A binder for this site has to satisfy two kinds of chemistry at once. Much of the surface is greasy, rich in phenylalanine, tryptophan, leucine and alanine, and it gains by being covered and kept from water. The same site also carries arginine, aspartate and glutamate, whose charges need partners or continued access to water. A good binder must place its nonpolar and charged side chains accordingly.

The target is a nuclear transport factor 2 family protein from Actinomycetospora.

Target sequence: MTVTVSTDHPNLVRLRGALEALAGGDVEPTVALMHPDVVMINDIGAGPWRELRGRDAVLGFWFAFGGFFAGTFGQEILAGWGFDDGVVLLVHERGEVNGAVFDNRAIYQALLGPDGRMTELRTMDMDRAGIETFWGCALARR

The binder is a 91-residue miniprotein.

Starting design: MRRRRNRSLFDNLRNVAKFVSLIAEYADKILDLMDETDDMEKVVEEVAEEARKKLEEEGDDLTEEEIDMMTKIVKLFVIFLFEIRRRQRRR

Modelled complex:
């Protein structure tokens, strides 16, 4: 088995392109890249967000998260690696809710099935203390 | 003629925009209700009922199935916020 790990691997280019299109308002490449039965597993998720099954659930939480931030949430791909059956991204995520700042680096690990569509997305948050501070502030009683 | 069983709720920009706007509009209300009570089911039901009414009023181009699904996702998001708060209060 030969594994190609590079910044220009076709799988990386396709996923990066889909995410860039999404950032510009074109959701279709991202939807097409997701298997209908995709599973998303969140490292520090809670309740129903810990494990999401199905494309509508995964996208729904992503867009609910975006809506909660009222348009202030953004992400920048800092690095990416492509493999024959997957993609790994390092992403900087930032946003603001009621004066609380979300500022996190996350690793997104996407596994691709035989048809090239994402069957699993795992996220690992690197700045856990900051995320805990954010939620503590964002959900504090007023 | 359209079959919607295996299509994503979010495979068109209009549905994405409506859902994002719904959450953005209701974010402060959700937080205010969470401040008033720890009764998760009560908050989930109240937010879901208001969200559904809003979608029905503004959603001439949304099917009943789409409204049902958007409402279900709203419920899950409120539950997520309560679980995050519960985790925060235990630390």
């Amino acid at each position: 088995m030969t594994v190609t790990v590079s910044t220009d691997h076709p799988n990386l280019v396709r996923l990066r392109g889909a995410l860039e299109a999404l950032a510009g308002g074109d959701v279709e490449p991202t939807v097409a890249l997701m298997h209908p039965d995709v599973v998303m597993i969140n490292d520090i998720g809670a309740g129903p967000w810990r494990e999401l099954r199905g494309r509508d659930a995964v996208l729904g939480f992503w867009f609910a998260f975006g809506g909660f931030f009222a348009g202030t949430f953004g992400q920048e791909i800092l690095a990416g690696w492509g493999f024959d059956d997957g993609v790994v991204l390092l992403v900087h995520e930032r946003g603001e809710v009621n004066g609380a700042v979300f500022d996190n680096r996350a690793i997104y690990q996407a596994l691709l099935g035989p048809d090239g569509r994402m069957t699993e997305l795992r996220t690992m948050d690197m700045d856990r203390a900051g995320i805990e501070t954010f939620w503590g502030c964002a959900l504090a009683r007023r | 003629m359209r079959r919607r069983r295996n299509r994503s709720l979010f495979d068109n920009l209009r549905n994405v925009a409506k859902f994002v706007s719904l959450i953005a509009e209701y974010a402060d209300k959700i937080l205010d209700l969470m401040d008033e009570t720890d009764d998760m089911e009560k908050v989930v039901e109240e937010v879901a009922e208001e969200a559904r009414k809003k979608l029905e009023e503004e959603g001439d181009d949304l099917t009943e199935e789409e409204i049902d699904m958007m409402t279900k996702i709203v419920k899950l998001f409120v539950i997520f916020l309560f679980e995050i708060r519960r985790r925060q209060r235990r630390r």

Two binder helices, the first and the third, do most of the work, helped by the loop before helix 1. In the starting model, binder Phe77 and Phe80 on helix 3 meet target Phe61 and its aromatic neighbors, while binder Asp32 on helix 1 forms a salt bridge with target Arg142. Structures and outcomes here are all computed, not measured, and the predictions may be mistaken.

Each step tests one or more swaps on the working design, meaning the best design so far.

### Step 1: Val20Ala

On helix 1, Val20Ala is expected to hurt binding. Val20 sits against target Phe63; Ala20 only grazes Phe63 and Gly67. The smaller side chain probably covers less of the greasy surface. Contacts from binder Ala24 to Gly67 and from Arg91 to Glu132 also disappear. The working design keeps Val20.

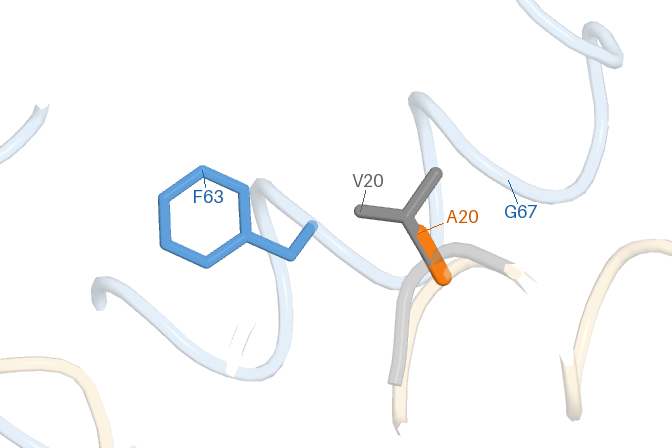
Val20Ala near target Phe63 and Gly67, with the old side chain in gray, the new one in orange and target residues in blue. Each close-up shows one of several predicted models, with close polar atoms joined by dashes; the discussion ignores those that don't recur across predictions.

### Step 2: Asn6Lys

In the loop before helix 1, Asn6Lys leaves the predicted binding essentially unchanged. The backbone of Asn6 hydrogen-bonds to target Arg55, and Lys6 has no lasting contact. Binder Arg87 also loses its side-chain hydrogen bond to the backbone of Ile44. Since these losses cost nothing overall, the contacts do not explain the result. Asn6 stays.

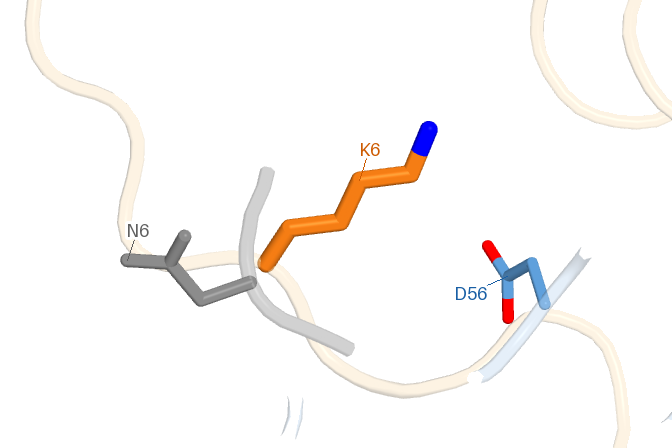
Asn6Lys, with target Asp56 drawn.

### Step 3: Asn6Arg, Phe10Tyr, Leu76Tyr and Arg89Asn

This step combines two loop swaps, Asn6Arg and Phe10Tyr, with two on helix 3, Leu76Tyr and Arg89Asn. Together they are inferior by the score. Arg6 loses the backbone hydrogen bond to Arg55 and makes only faint contacts with Pro36, Asp37 and Arg55. Tyr10 still meets Leu59, Gly60 and Phe63, and Tyr76 still meets Pro48 and Phe61. Position 89 has no stable contact before or after, while Arg91 loses Glu132. The added tyrosine hydroxyls may suit these greasy spots poorly, but no single swap can be blamed. All four are dropped.

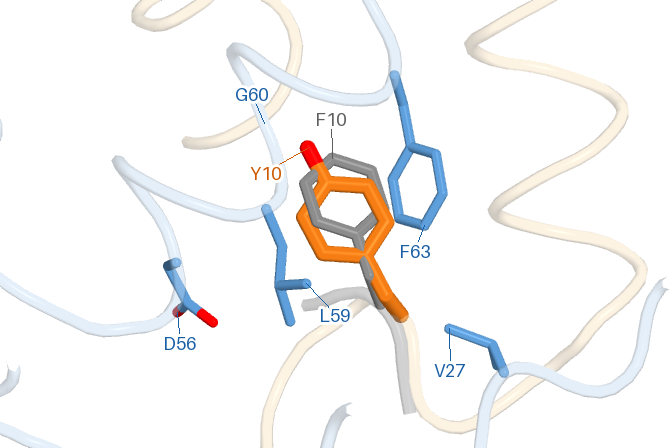
Phe10Tyr near target Val27, Asp56, Leu59, Gly60 and Phe63.

### Step 4: Ala27Leu

Ala27Leu, on helix 1, is predicted to destabilize the complex strongly. Ala27 rests against target Phe68. With Leu27, the model settles on no trustworthy placement, so there are no new contacts to read. Leucine's extra bulk may be more than this spot can hold. Ala27 remains.

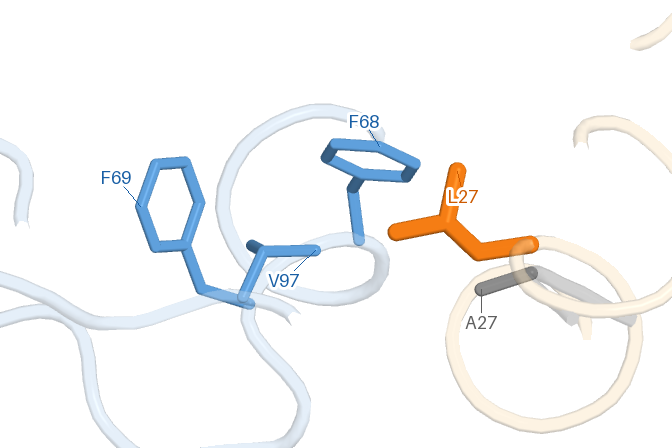
Ala27Leu laid onto the earlier design's pose, with target Phe68, Phe69 and Val97.

### Step 5: Ser8Glu, Asp35Tyr, Phe77Trp and Glu83Leu

Four swaps arrive together: Ser8Glu in the loop, Asp35Tyr on helix 1, and Phe77Trp and Glu83Leu on helix 3. The set underperforms badly in silico, again without a reliable pose. Beforehand, Ser8 touches Arg55 and hydrogen-bonds to Asp56, Asp35 lies against Arg141, Phe77 meets Phe61, Ala64, Phe65 and Phe68, and Glu83 covers Ala46 and Gly47. One possible problem is Glu8, which would bring a negative charge towards Asp56, but the step cannot separate the four effects. The working design is unchanged.

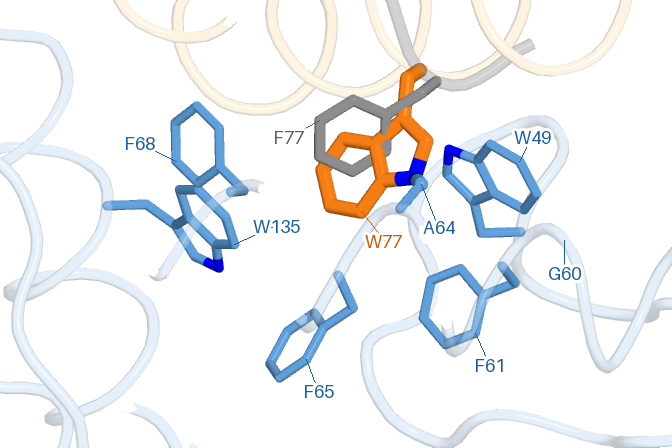
Phe77Trp near target Trp49, Gly60, Phe61, Ala64, Phe65, Phe68 and Trp135.

### Step 6: Glu83Gly

With Glu83Gly on helix 3, the modelled interaction gets weaker. Glu83 lies over target Ala46 and Gly47; Gly83, which has no side chain to cover them, only brushes Ala46. That lost coverage is a plausible cause. Binder Phe80 gains contact with Ile44, but Arg91 loses Glu132. Glu83 is retained.

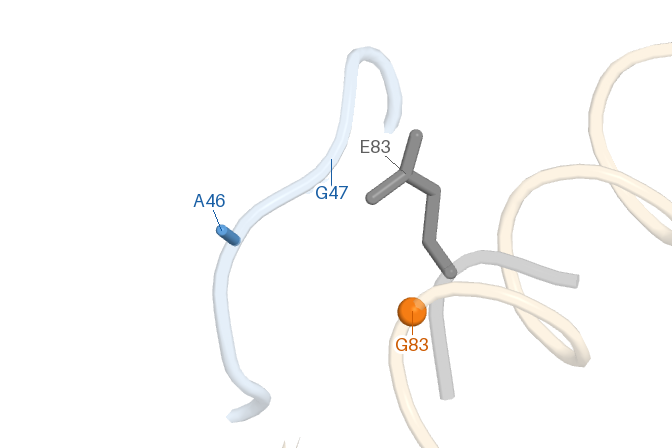
Glu83Gly near target Ala46 and Gly47.

### Step 7: Gln88Leu

Near the end of helix 3, Gln88Leu is predicted to stabilize the complex by a large margin. Gln88 touches target Trp135 and Gly136, whereas Leu88 touches Glu132 and Trp135. The likely reason is polarity: a nonpolar side chain suits the face of a tryptophan better than an amide does. Leu88 joins the working design.

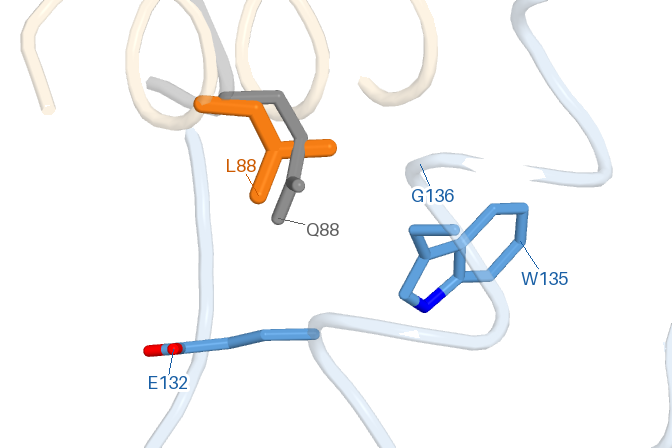
Gln88Leu near target Glu132, Trp135 and Gly136.

### Step 8: Phe77Ile

Phe77Ile, on helix 3, is expected to hurt severely. Phe77 sits among target Phe61, Ala64, Phe65 and Phe68, but the isoleucine version yields no dependable pose. Isoleucine is nonpolar too, so greasiness alone seems insufficient here; the aromatic ring may matter. Phe77 stays.

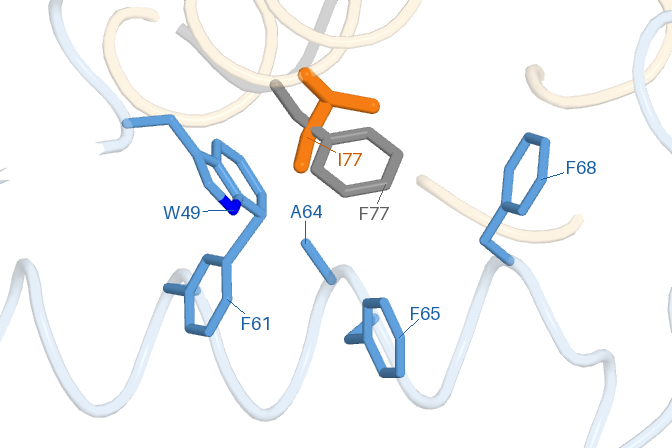
Phe77Ile near target Trp49, Phe61, Ala64, Phe65 and Phe68.

### Step 9: Phe77Met

The same position now receives Phe77Met, which is far inferior by the score. This time there is a pose to inspect. Met77 keeps Ala64 and Phe68 and adds Trp49, but loses Phe61 and Phe65. Binder Phe80 also loses Phe61. Arg87 no longer sits near the like charge of target Arg50, a relief that does not rescue the design. As with isoleucine, the missing ring is a reasonable suspect. Phe77 is kept.

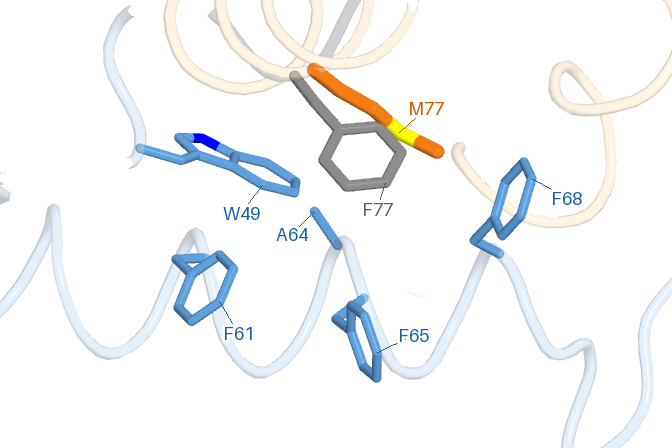
Phe77Met near target Trp49, Phe61, Ala64, Phe65 and Phe68.

### Step 10: Phe19Ile

Phe19Ile, on helix 1, scores about level with the working design. Phe19 touches target Gly60, Phe63 and Ala64, and Ile19 gives up only Gly60. Both side chains are large and nonpolar, which probably explains why either will do. Phe19 remains.

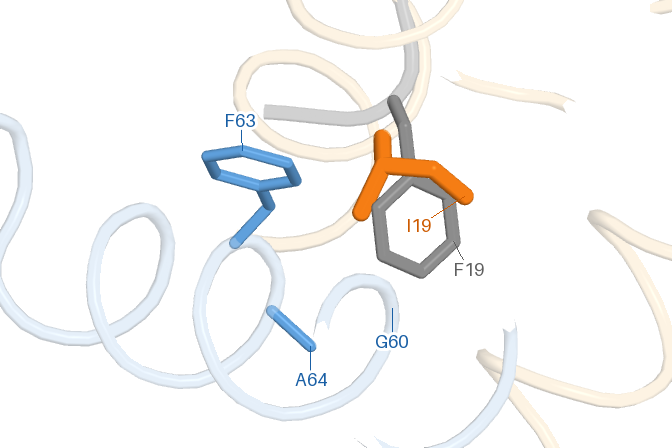
Phe19Ile near target Gly60, Phe63 and Ala64.

### Step 11: Leu13Pro

At the start of helix 1, Leu13Pro outperforms the working design in silico. Leu13 makes only slight contact with target Gly25 and Val27, while Pro13 rests against Glu28. So small a change at the interface does not clearly account for the gain. Pro13 is carried forward alongside Leu88.

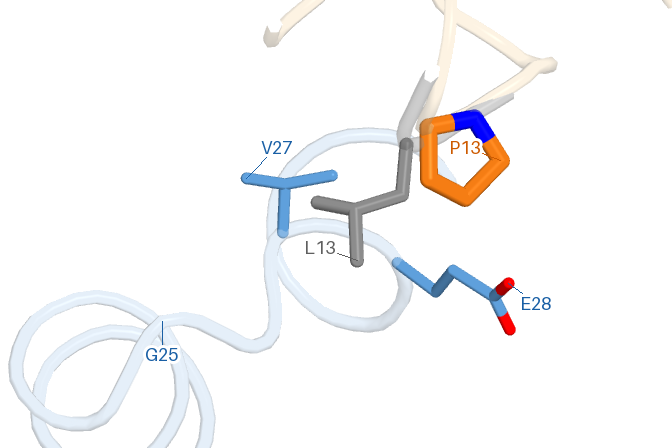
Leu13Pro near target Gly25, Val27 and Glu28.

### Step 12: Phe80Lys

Phe80Lys, on helix 3, makes the modelled interaction much weaker. Phe80 meets target Trp49, Phe61, Phe65 and Trp135; Lys80 keeps only Trp49. Nearby, binder Leu76 loses Pro48 and Phe61, and Phe77 trades Phe61 for Trp49. A positive charge is probably a poor replacement for a ring among so many aromatic residues. Phe80 stays.

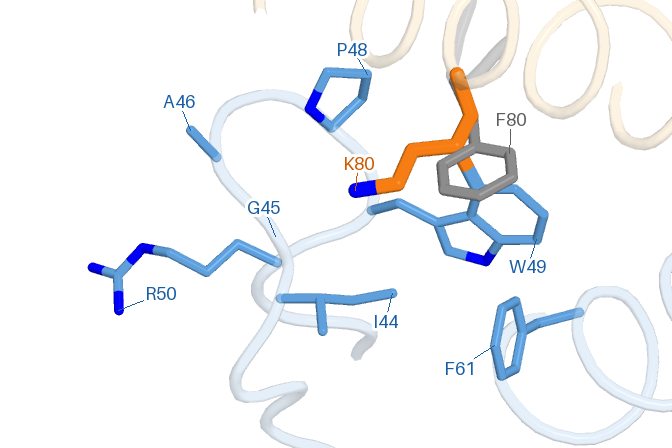
Phe80Lys near target Ile44, Gly45, Ala46, Pro48, Trp49, Arg50 and Phe61.

### Step 13: Arg91Lys

At the last residue of the binder, Arg91Lys brings no real change in predicted binding. Arg91 has a marginal contact with target Glu132, and Lys91 gains a fuller one with a salt bridge. Against that, Arg87 loses its side-chain hydrogen bond to the backbone of Ile44. Both versions carry the positive charge that suits Glu132. Arg91 is kept.

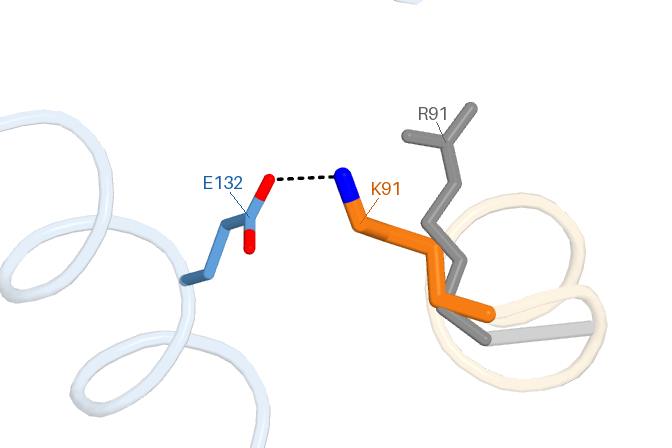
Arg91Lys near target Glu132.

### Step 14: Met69Gln

Met69Gln, on helix 3, is neither better nor worse by the score. Both side chains make only light contact with target Asp56, so the swap has little to alter there. Binder Leu31 loses Leu139, without visible cost. Met69 remains.

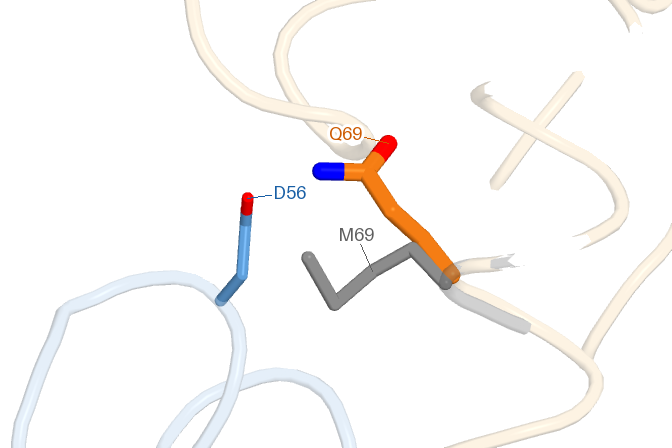
Met69Gln near target Asp56.

### Step 15: Ala27Val

Ala27Val returns to helix 1 and is expected neither to help nor to hurt. Val27 keeps the contact with target Phe68, though binder Leu31 loses Leu139. Valine is smaller than the leucine of step 4, so its modest added bulk may still fit. Ala27 stays.

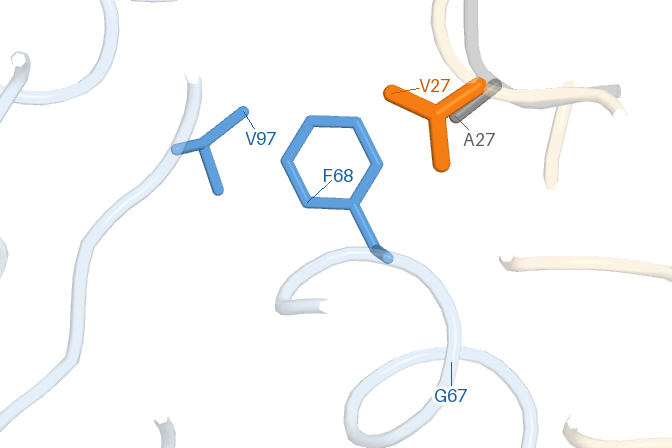
Ala27Val near target Gly67, Phe68 and Val97.

### Step 16: Leu9Val, Ile23Val, Ala24Thr and Ile84Thr

This set joins Leu9Val in the loop, Ile23Val and Ala24Thr on helix 1, and Ile84Thr on helix 3. As a group they are superior by the score. Val9 keeps its backbone hydrogen bond to Asp56, and Val23 keeps Ala64, Gly67 and Phe68. Thr24 holds on to Gly67, reaches Ala70 and adds a side-chain hydrogen bond to the backbone of Gly67. Thr84 keeps Trp135 and Leu139 but loses Ala46, and Leu31 loses Leu139. Thr24's new polar contact may contribute, but the gain belongs to the group. All four enter the working design.

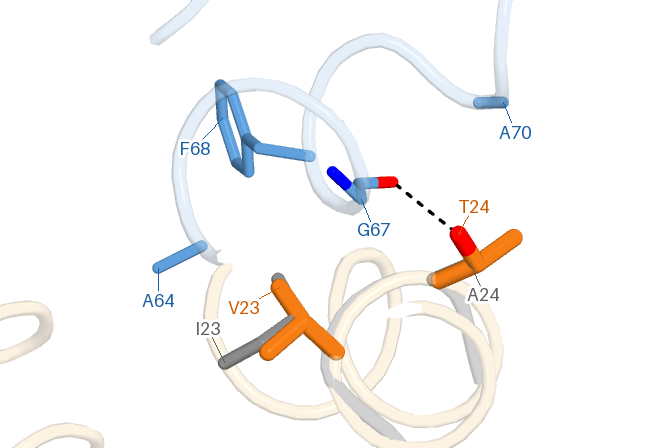
Ile23Val and Ala24Thr near target Ala64, Gly67, Phe68 and Ala70.

### Step 17: Asp28Glu

On helix 1, Asp28Glu leaves the score about where it was. Asp28 hydrogen-bonds to target Asn98 and has both a salt bridge and a backbone hydrogen bond with Arg142. Glu28 keeps only the Asn98 bond, while binder Phe10 gains contact with Asp56. Why losing the Arg142 links costs so little is not clear from the contacts. Asp28 is retained.

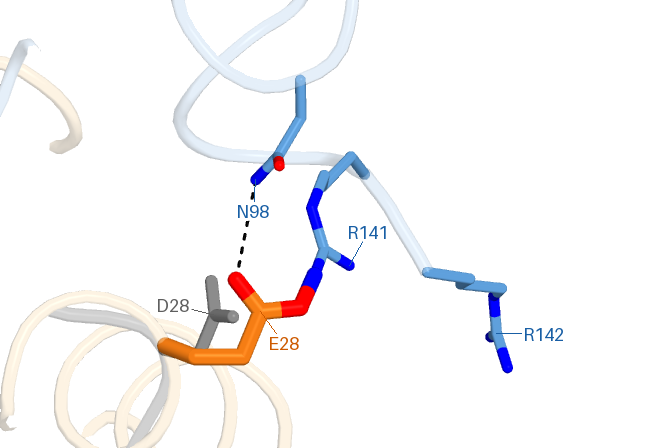
Asp28Glu near target Asn98, Arg141 and Arg142.

### Step 18: Asp11Tyr, Asp28Asn, Leu76Phe and Leu81Val

Here Asp11Tyr in the loop and Asp28Asn on helix 1 accompany Leu76Phe and Leu81Val on helix 3. The combination is predicted to destabilize the complex greatly. Tyr11 exchanges a salt bridge with Arg55 for contacts with Glu28 and Val31. Asn28 makes only glancing contact with Asn98 and Arg142. Phe76 swaps Phe61 for Trp49 while keeping Pro48, and Val81 gives up Phe68 and Trp135 for Leu139.

Elsewhere, Val9 gains Asp56 and Leu31 gains Leu139, but Pro13 loses Glu28, Thr24 loses its packing against Gly67, and Asp35 loses a side-chain hydrogen bond to the backbone of Arg142. Removing two negative charges near target arginines may contribute, though the swaps cannot be untangled. None is adopted.

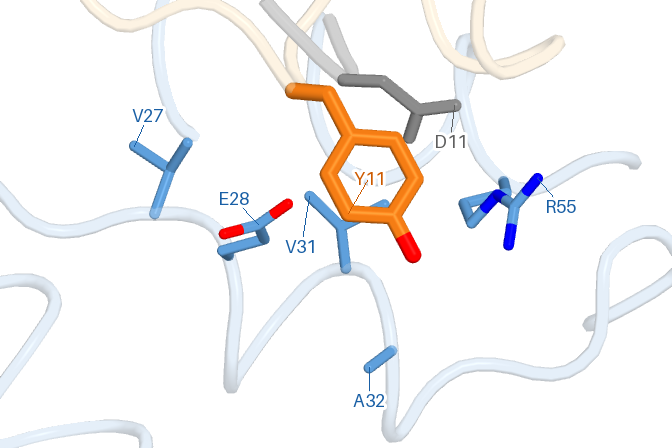
Asp11Tyr near target Val27, Glu28, Val31, Ala32 and Arg55.

### Step 19: Phe80Asn

Phe80Asn, on helix 3, underperforms in silico. Phe80 spans target Ala46, Trp49, Phe61, Phe65 and Trp135, whereas Asn80 reaches only Pro48 and Trp49. Binder Phe77 gains Trp49 and Leu81 gains Leu139, but Leu76 loses Phe61, and Arg87 loses side-chain hydrogen bonds to the backbones of Ile44 and Gly45. A small polar side chain likely covers this aromatic surface poorly. Phe80 remains.

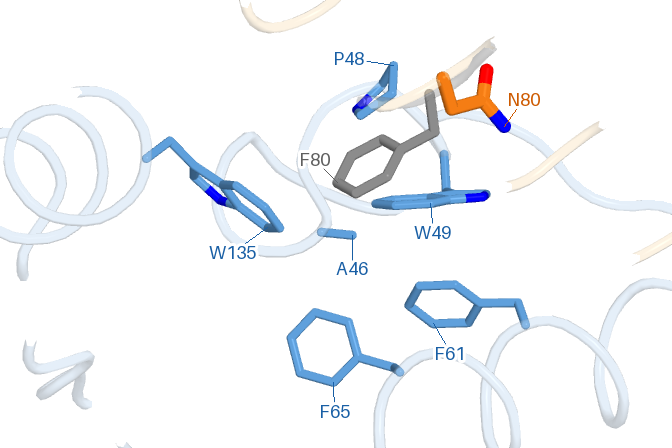
Phe80Asn near target Ala46, Pro48, Trp49, Phe61, Phe65 and Trp135.

### The design that results

The best design overall is the one reached at step 16. It carries Leu9Val, Leu13Pro, Ile23Val, Ala24Thr, Ile84Thr and Gln88Leu, and its predicted binding is far better than that of the start.

Final design: MRRRRNRSVFDNPRNVAKFVSLVTEYADKILDLMDETDDMEKVVEEVAEEARKKLEEEGDDLTEEEIDMMTKIVKLFVIFLFETRRRLRRR

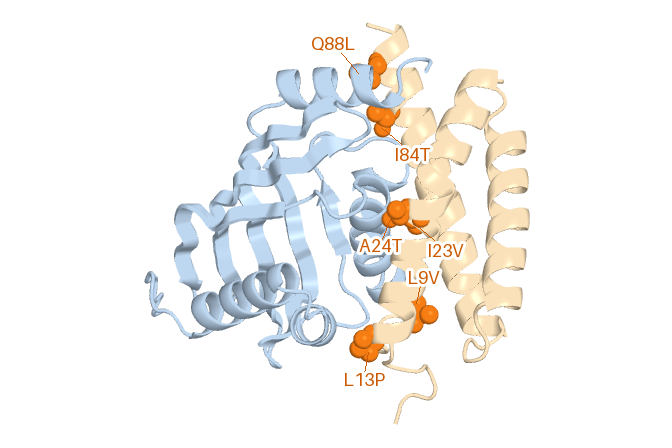
The whole final complex, with the target in pale blue, the binder in pale orange and the side chains that differ from the start as orange spheres.

### What this target wants from a binder

The predictions favor a greasy core on helix 3. Positions 77 and 80 both call for phenylalanine: isoleucine and methionine fare far worse at 77, as do lysine at 80 and, less severely, asparagine. Position 88 favors leucine against target Trp135, and position 83 favors glutamate over glycine.

On helix 1, side-chain size matters. Position 20 prefers valine to alanine, position 19 accepts phenylalanine or isoleucine, and position 27 tolerates alanine or valine but not leucine. Proline is favored at position 13, for reasons the contacts leave open. Val9, Val23, Thr24 and Thr84 are favored only as a set.

Around the target's arginines, acidic side chains look sensible. Asp11 pairs with Arg55 in the final model, and Asp28 and Asp32 pair with Arg142. Yet Asp28Glu loses its salt bridge at no predicted cost, and the harm seen when Asp11 and Asp28 are replaced comes from a mixed set. Positions 6, 69 and 91 tolerate the single swaps tried there.

What the predictions advise against is placing charged or small polar groups among the target's aromatic residues, trimming side chains that cover its surface, and forcing bulk in beside Phe68.